# Designing a minibinder for a Haloferacales AAA+ ATPase domain

The target is an ORC1/DEAH AAA+ ATPase domain-containing protein from Haloferacales.

Target sequence: MTMQAYHTVVTGDSGGGKTTLLREMQAEFPGLSIWVNFTNTDGITGRDLDDAATVRSVGEARASDATRLNWVTDSPLETARQARTVAHEYHEATGFPTQVIFDEAQNVLPDGEVESDNPVKRMLHEDRDKGLKVVIATQDPSDLDYTPIKQCKFWVWVGEWAVFHDGFLRYFSIPRDDLPTEPYQYVVFDKRMNVLHRAETQEAYA

Starting binder sequence: NNMVRKGIRASQELIETGNIDAEQFVKSSRKIAENLGPKDKEEFIEVLKKSEEIFKKDHPEQAKEIREILEEVKS

Here is the predicted structure of the unmutated complex.
Amino acid sequence: MTMQAYHTVVTGDSGGGKTTLLREMQAEFPGLSIWVNFTNTDGITGRDLDDAATVRSVGEARASDATRLNWVTDSPLETARQARTVAHEYHEATGFPTQVIFDEAQNVLPDGEVESDNPVKRMLHEDRDKGLKVVIATQDPSDLDYTPIKQCKFWVWVGEWAVFHDGFLRYFSIPRDDLPTEPYQYVVFDKRMNVLHRAETQEAYA
Amino acid sequence: NNMVRKGIRASQELIETGNIDAEQFVKSSRKIAENLGPKDKEEFIEVLKKSEEIFKKDHPEQAKEIREILEEVKS
Repeated sequence: MTMQAYHTVVTGDSGGGKTTLLREMQAEFPGLSIWVNFTNTDGITGRDLDDAATVRSVGEARASDATRLNWVTDSPLETARQARTVAHEYHEATGFPTQVIFDEAQNVLPDGEVESDNPVKRMLHEDRDKGLKVVIATQDPSDLDYTPIKQCKFWVWVGEWAVFHDGFLRYFSIPRDDLPTEPYQYVVFDKRMNVLHRAETQEAYA
Repeated sequence: NNMVRKGIRASQELIETGNIDAEQFVKSSRKIAENLGPKDKEEFIEVLKKSEEIFKKDHPEQAKEIREILEEVKS
């Protein structure tokens, strides 16, 4: 089994290689991969994803021939809803799996309250049987509602951590000795916090 | 329908990289064939020919299934 087959949480501090790993995951995904790329009103923080086609609407996403999409948006929840529809359409037409990536996932799954009709919550709870794999990523997992995180089979920690959120580490019993010690190293944990895999991100995606 | 075209592109990429799940590839090829329009037919036939050749040695059952799909698409 690979991370590509299941919903995954990716945690990593700024500059530690989280974005590099996410780019690698998108590039290597064996199907349609959609990155929901949130930007603020000033246009700052969108990532330039060199090997993905940039789209800005559901019409553009449907029309593109590309298998890797960079969907730039200032409306991440509505875009998540539209990406879910496109992913379902693709899977129905082709049988291939789909991946939807949310970096800065607190923008779609904030801590506290997530509505039952939240599209990302729906993807995590309902869409594995429809071939959809969600990747949710954050610098600080305490910023996310834990309930949807429980739907993820794998938890990936990227880069070294000088300080982790103590409550989160205690809650999941994550052994600090297993966490990466260098930037661009990552560790994959299962739900029981067993180490499944250790690797480094590929430099081509940096 | 651009979704089928995306699927053909994904199939081409998988062939070129050599990192192929043969069972998934056959499953997707059957689905694409079911939804195939006349404009994409020639391109998809070429994908099927290449994948059969790649699968013959290590995945003979899947190569046989690809041959069956190819004959259905040609007819």

Every structure and every effect on binding described here comes from computer prediction, not from measurement.

## The Asp65 loop and the surface around Tyr90

What happens when the starting binder, our initial reference, takes R5P and N35G?

The pair is predicted to be neutral, and the reference stays. In binder helix 1, Arg5 forms a salt bridge with target Asp65, which proline only grazes. In helix 2, Gly35 loses the hydrogen bond Asn35 made to the target's Ala93 backbone, and binder Asn2 also loosens its hold. New contacts may compensate: binder Arg9 reaches target Thr67, and binder Lys31 pairs with target Glu92.

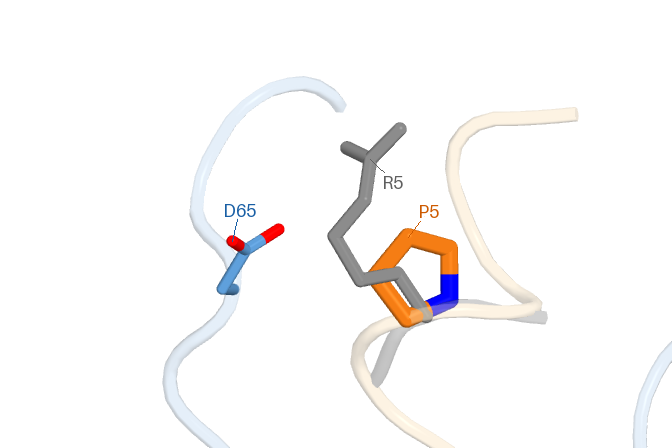
R5P beside target Asp65, with the old side chain in gray, the new one in orange and target residues in blue. These views use one predicted model apiece and draw its polar contacts as dashes; the text follows the consensus of the predictions, so the two can differ.

How does G7N, in helix 1, fare?

It is expected to reduce affinity sharply and is discarded. Binder Gly7 lies just within reach of target Tyr90, Thr94 and Phe96, and with asparagine there the complex has no reliable predicted arrangement. The likely reason is that the helix sits too close to the target to fit a side chain.

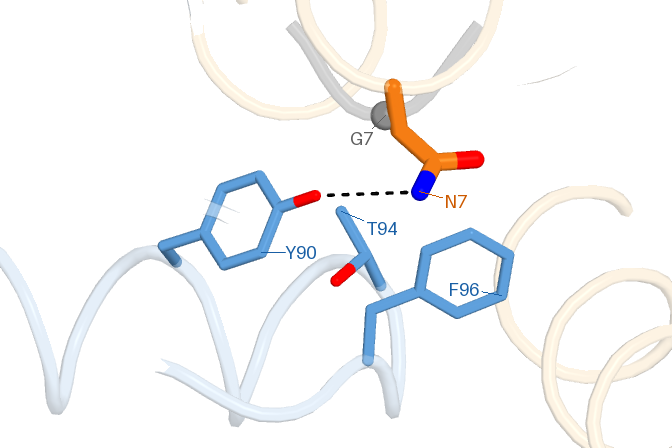
G7N with target Tyr90, Thr94 and Phe96.

What do E13M and K31E do together?

The calculation shows no real preference, so neither is kept. Binder Glu13 hydrogen-bonds to target Thr67 and forms a salt bridge with Arg68, whereas methionine simply rests against Arg68. Nonpolar contact may partly replace the polar bonds. Binder Glu31 lies against target Thr94 and Gly95 just as lysine did, despite the reversed charge.

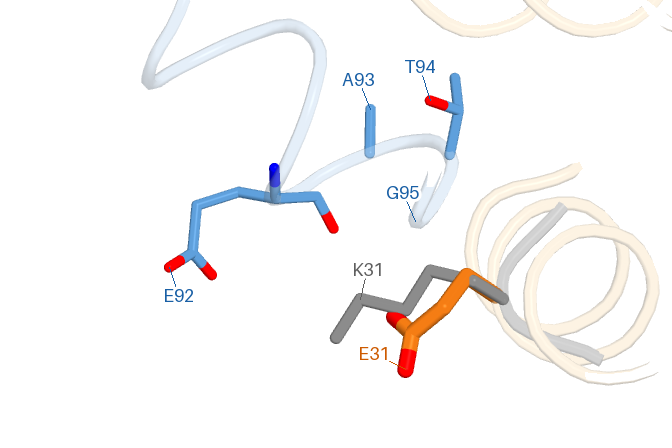
K31E with target Glu92, Ala93, Thr94 and Gly95.

## Helix 2 and target Thr94

What follows from Q24N and I32V, which each shorten a binder side chain by one carbon?

This variant is strongly disfavored by the calculation and is dropped. Gln24 hydrogen-bonds to the backbone of target Gly95, while Asn24 makes no lasting contact. Val32 still touches target Thr94, and binder Ser28 moves a backbone hydrogen bond from target Phe96 to Gly95. Shorter side chains may seat helix 2 differently, though either mutation could be responsible.

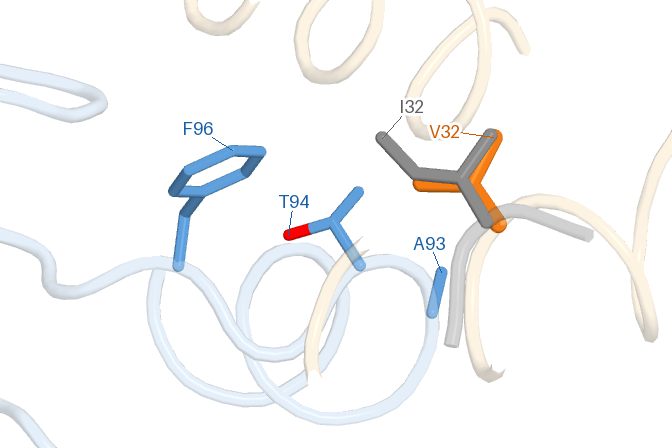
I32V with target Ala93, Thr94 and Phe96.

And I32T on its own?

It is predicted to diminish binding greatly, and Ile32 stays. Threonine trades isoleucine's packing on target Thr94 for a hydrogen bond to that residue's backbone. Binder Ser28 shifts its own bond from Thr94 to Gly95. In helix 1, Ser11 gains contact with target Phe96 as Ala10 loses it, and Lys6 stops packing on target Asp65. A large nonpolar side chain at position 32 appears to help position both helices.

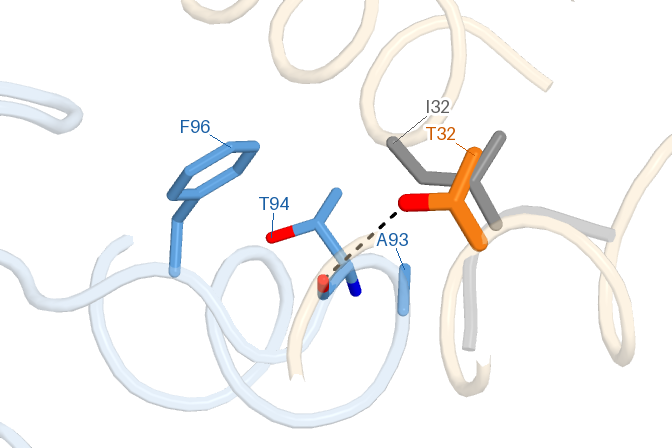
I32T with target Ala93, Thr94 and Phe96.

## Backbone bonds and the Phe96 patch

What is the effect of K6R combined with K31E?

The combination is predicted to be highly deleterious and is set aside. Binder Lys6 packs on target Leu32, Asp65 and Tyr90 and hydrogen-bonds to the backbone of Ala61 and Ser64. Arginine keeps all this and adds Ala66, but binder Glu13 loses its packing on target Thr67 and its salt bridge with Arg68. Glu31 keeps lysine's contacts and appeared earlier in a neutral variant, so suspicion falls on the bulkier Arg6, although it is not tested alone.

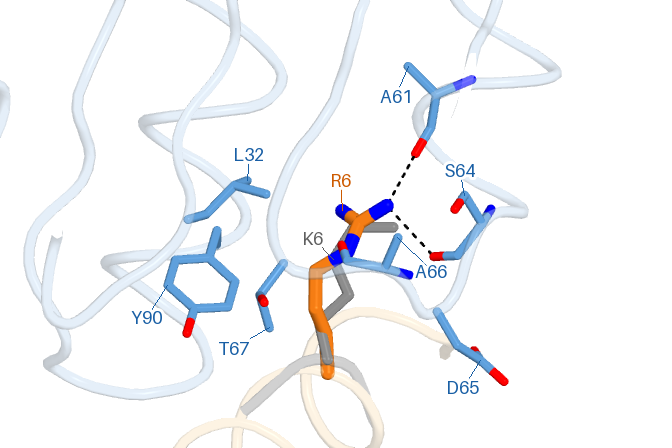
K6R with target Leu32, Ala61, Ser64, Asp65, Ala66, Thr67 and Tyr90.

How does helix 2 respond to S28D and K31P?

A large drop in affinity is expected, and the reference is unchanged. Binder Ser28 hydrogen-bonds to the backbone of target Thr94 and Phe96, while Lys31 rests on Thr94 and Gly95. The variant cannot be placed on the target with confidence. Aspartate normally cannot donate a hydrogen bond as serine does, and proline tends to break helices, so both may contribute.

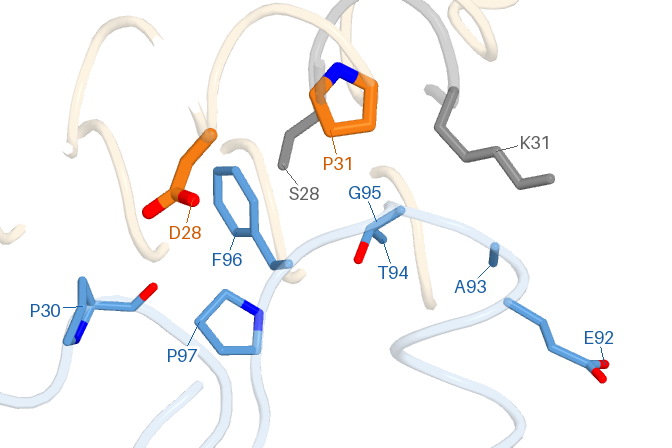
K31P and S28D with target Pro30 and the stretch from Glu92 to Pro97.

What if S28D is paired with L14A instead?

The calculation again disfavors the variant heavily, and it is not kept. Binder Leu14 covers target Pro30 and Phe96, but alanine holds on to neither. Asp28 still touches Phe96 yet lacks serine's backbone bonds, and binder Gln24 loses its bond to target Gly95. Both variants containing Asp28 fare poorly, which suggests that a negative charge is ill suited to this stretch of backbone, without excluding a role for Ala14.

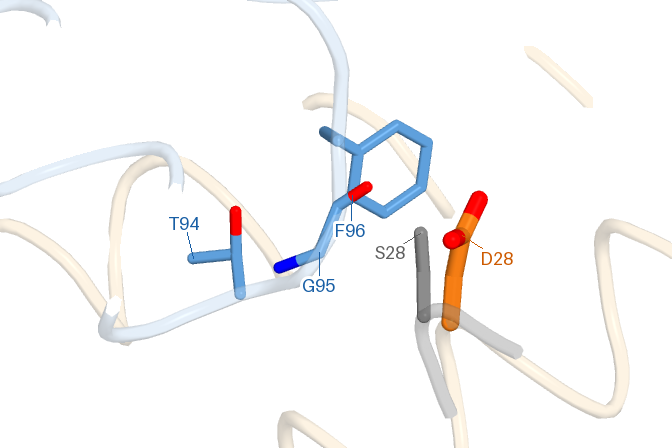
S28D with target Thr94, Gly95 and Phe96.

What does G7V do at the spot facing target Tyr90, Thr94 and Phe96?

Valine is predicted to diminish binding severely, so Gly7 remains. Glycine's light contact gives way to a complex with no dependable placement. Since a polar and a nonpolar replacement behave alike, lack of room is the simplest explanation.

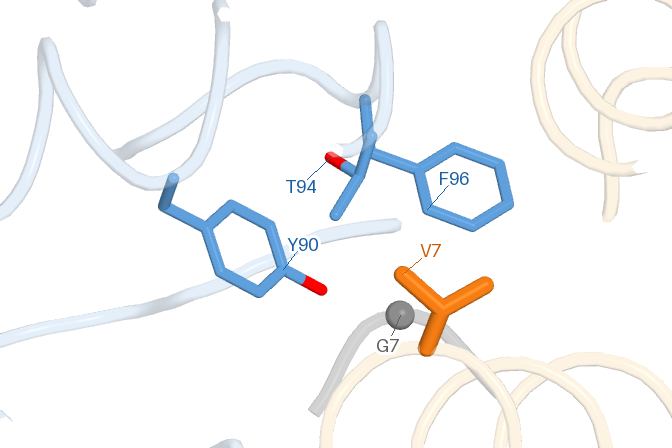
G7V with target Tyr90, Thr94 and Phe96.

What comes of A10T and L14N, a turn apart on helix 1?

They are expected to enhance affinity greatly, and this variant becomes the reference. Binder Thr10 keeps alanine's packing on target Phe96 and adds a hydrogen bond to Tyr90. Asn14 only brushes target Pro30 and Phe96, where leucine packed, and binder Lys31 slips off target Gly95. Threonine plausibly suits this site because it offers a methyl group for packing and a hydroxyl for the tyrosine. The mutations arrive together, however, so the credit cannot be divided.

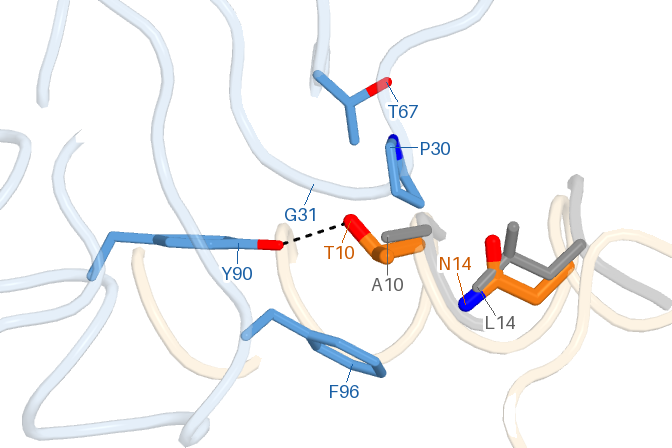
A10T and L14N with target Pro30, Gly31, Thr67, Tyr90 and Phe96.

## The start of helix 1 and the interface margins

On this new reference, how do M3L and I32E perform?

They are predicted to be deleterious and are not carried forward. Binder Met3 lies against target Arg62, Glu89 and Tyr90, and the branched leucine exchanges Arg62 for Ala93. Glu32 still contacts target Thr94 but puts a charge where isoleucine was nonpolar. Either could matter, and the result fits the earlier replacements of Ile32.

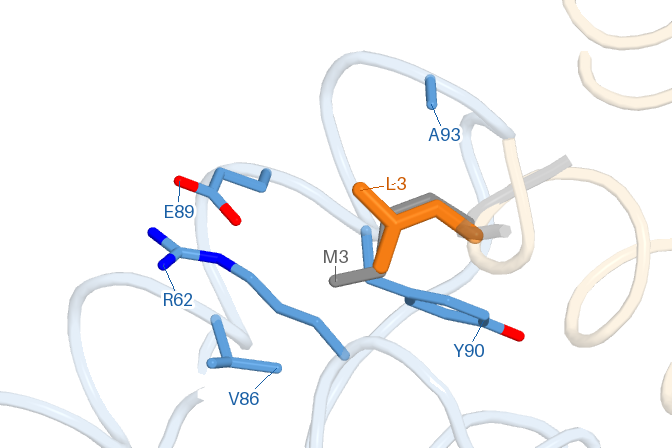
M3L with target Arg62, Val86, Glu89, Tyr90 and Ala93.

What about M3S with K6D?

Predicted binding is greatly diminished, and both mutations are rejected. Binder Ser3 only skims the surface that methionine covered. Asp6 still touches target Asp65 and Tyr90 but loses Leu32 and the backbone bonds to Ala61 and Ser64. Those bonds probably require a long hydrogen-bond donor, and aspartate also brings a like charge next to Asp65.

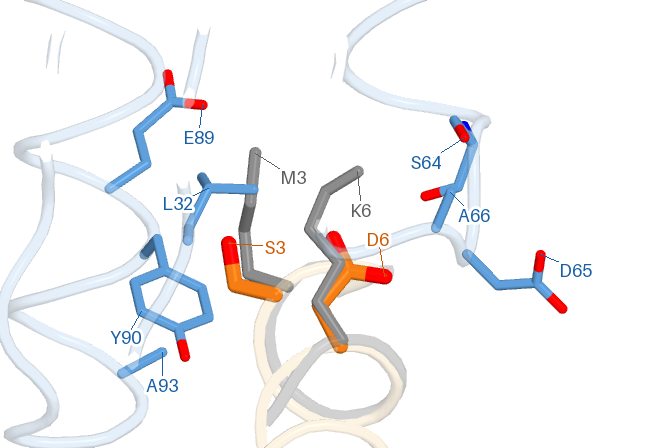
K6D and M3S with target Leu32, Ser64, Asp65, Ala66, Glu89, Tyr90 and Ala93.

Does K74L, in binder helix 4, make a difference?

It is predicted to be neutral and is not adopted. Neither lysine nor leucine makes a sustained contact with the target, consistent with a position outside the interface.

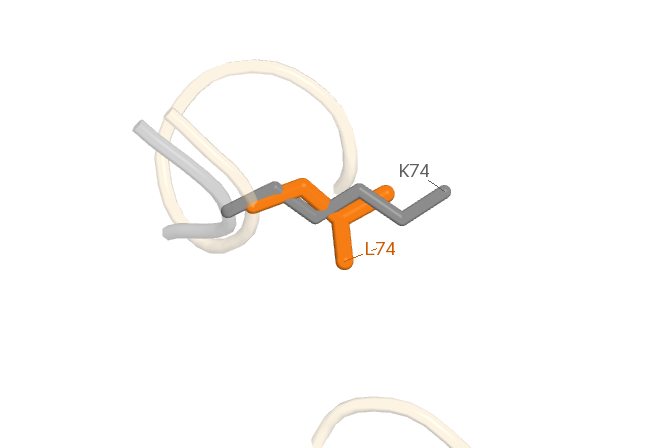
K74L, with no target residue near enough to be drawn.

What happens with R5L beside target Asp65?

This mutation is predicted to boost binding and joins the reference. Leucine keeps the packing against Asp65 but gives up arginine's salt bridge. Binder Arg9, a turn further along, now forms that bridge, and binder Met3 gains contact with target Val86. Position 5 apparently need not supply the charge, which also fits the neutral variant containing Pro5.

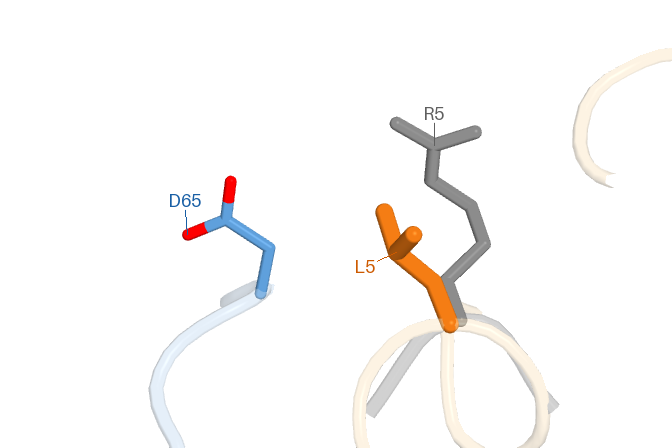
R5L with target Asp65.

How does K31L affect helix 2?

Affinity is expected to stay about the same, so Lys31 is retained. In the current reference it packs on target Glu92 and Thr94, and leucine keeps only Thr94. Binder Asn14 gains packing on target Pro30 while binder Gln24 loses it on Phe96, changes that may roughly cancel.

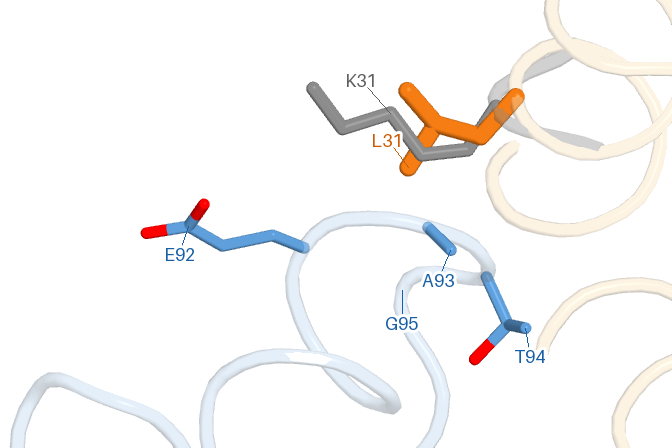
K31L with target Glu92, Ala93, Thr94 and Gly95.

## What the target asks of a binder

The best design carries R5L, A10T and L14N. It is strongly favored over the starting binder by the calculation, and its interface is modelled with confidence.

Final binder sequence: NNMVLKGIRTSQENIETGNIDAEQFVKSSRKIAENLGPKDKEEFIEVLKKSEEIFKKDHPEQAKEIREILEEVKS

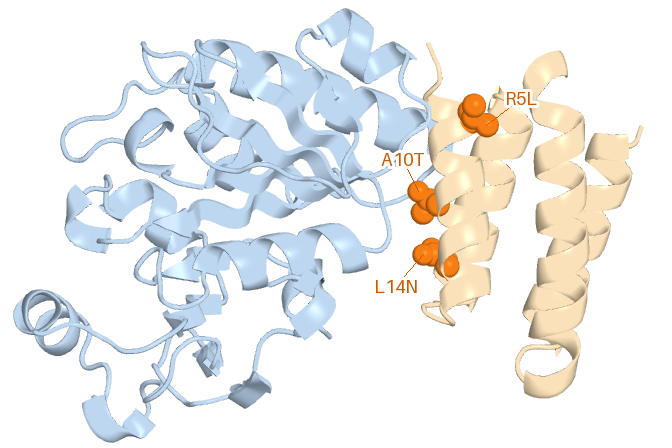
The whole final complex, with the target in pale blue, the binder in pale orange and the side chains that differ from the start as orange spheres.

On binder helix 1, the predictions favor a long, flexible Met3 over target Arg62, Val86, Glu89 and Tyr90, and Lys6 reaching the backbone of Ala61 and Ser64. Target Asp65 is well served by packing from Leu5 and a salt bridge from Arg9. Position 7 should stay glycine. Thr10, favored together with Asn14, hydrogen-bonds to target Tyr90 while packing on Phe96.

On helix 2, they favor the hydrogen-bond donors Gln24 and Ser28 facing the target backbone from Thr94 to Phe96, with nonpolar Ile32 against Thr94. Binder positions 13, 31, 35 and 74 appear more forgiving, though 13 and 35 are changed only in pairs.

The calculations argue against added bulk at binder position 7 and a smaller or polar residue at 32. With less certainty, because these changes come in pairs, they also discourage aspartate at 6 or 28, arginine at 6, proline at 31, and shorter side chains at 3 or 24.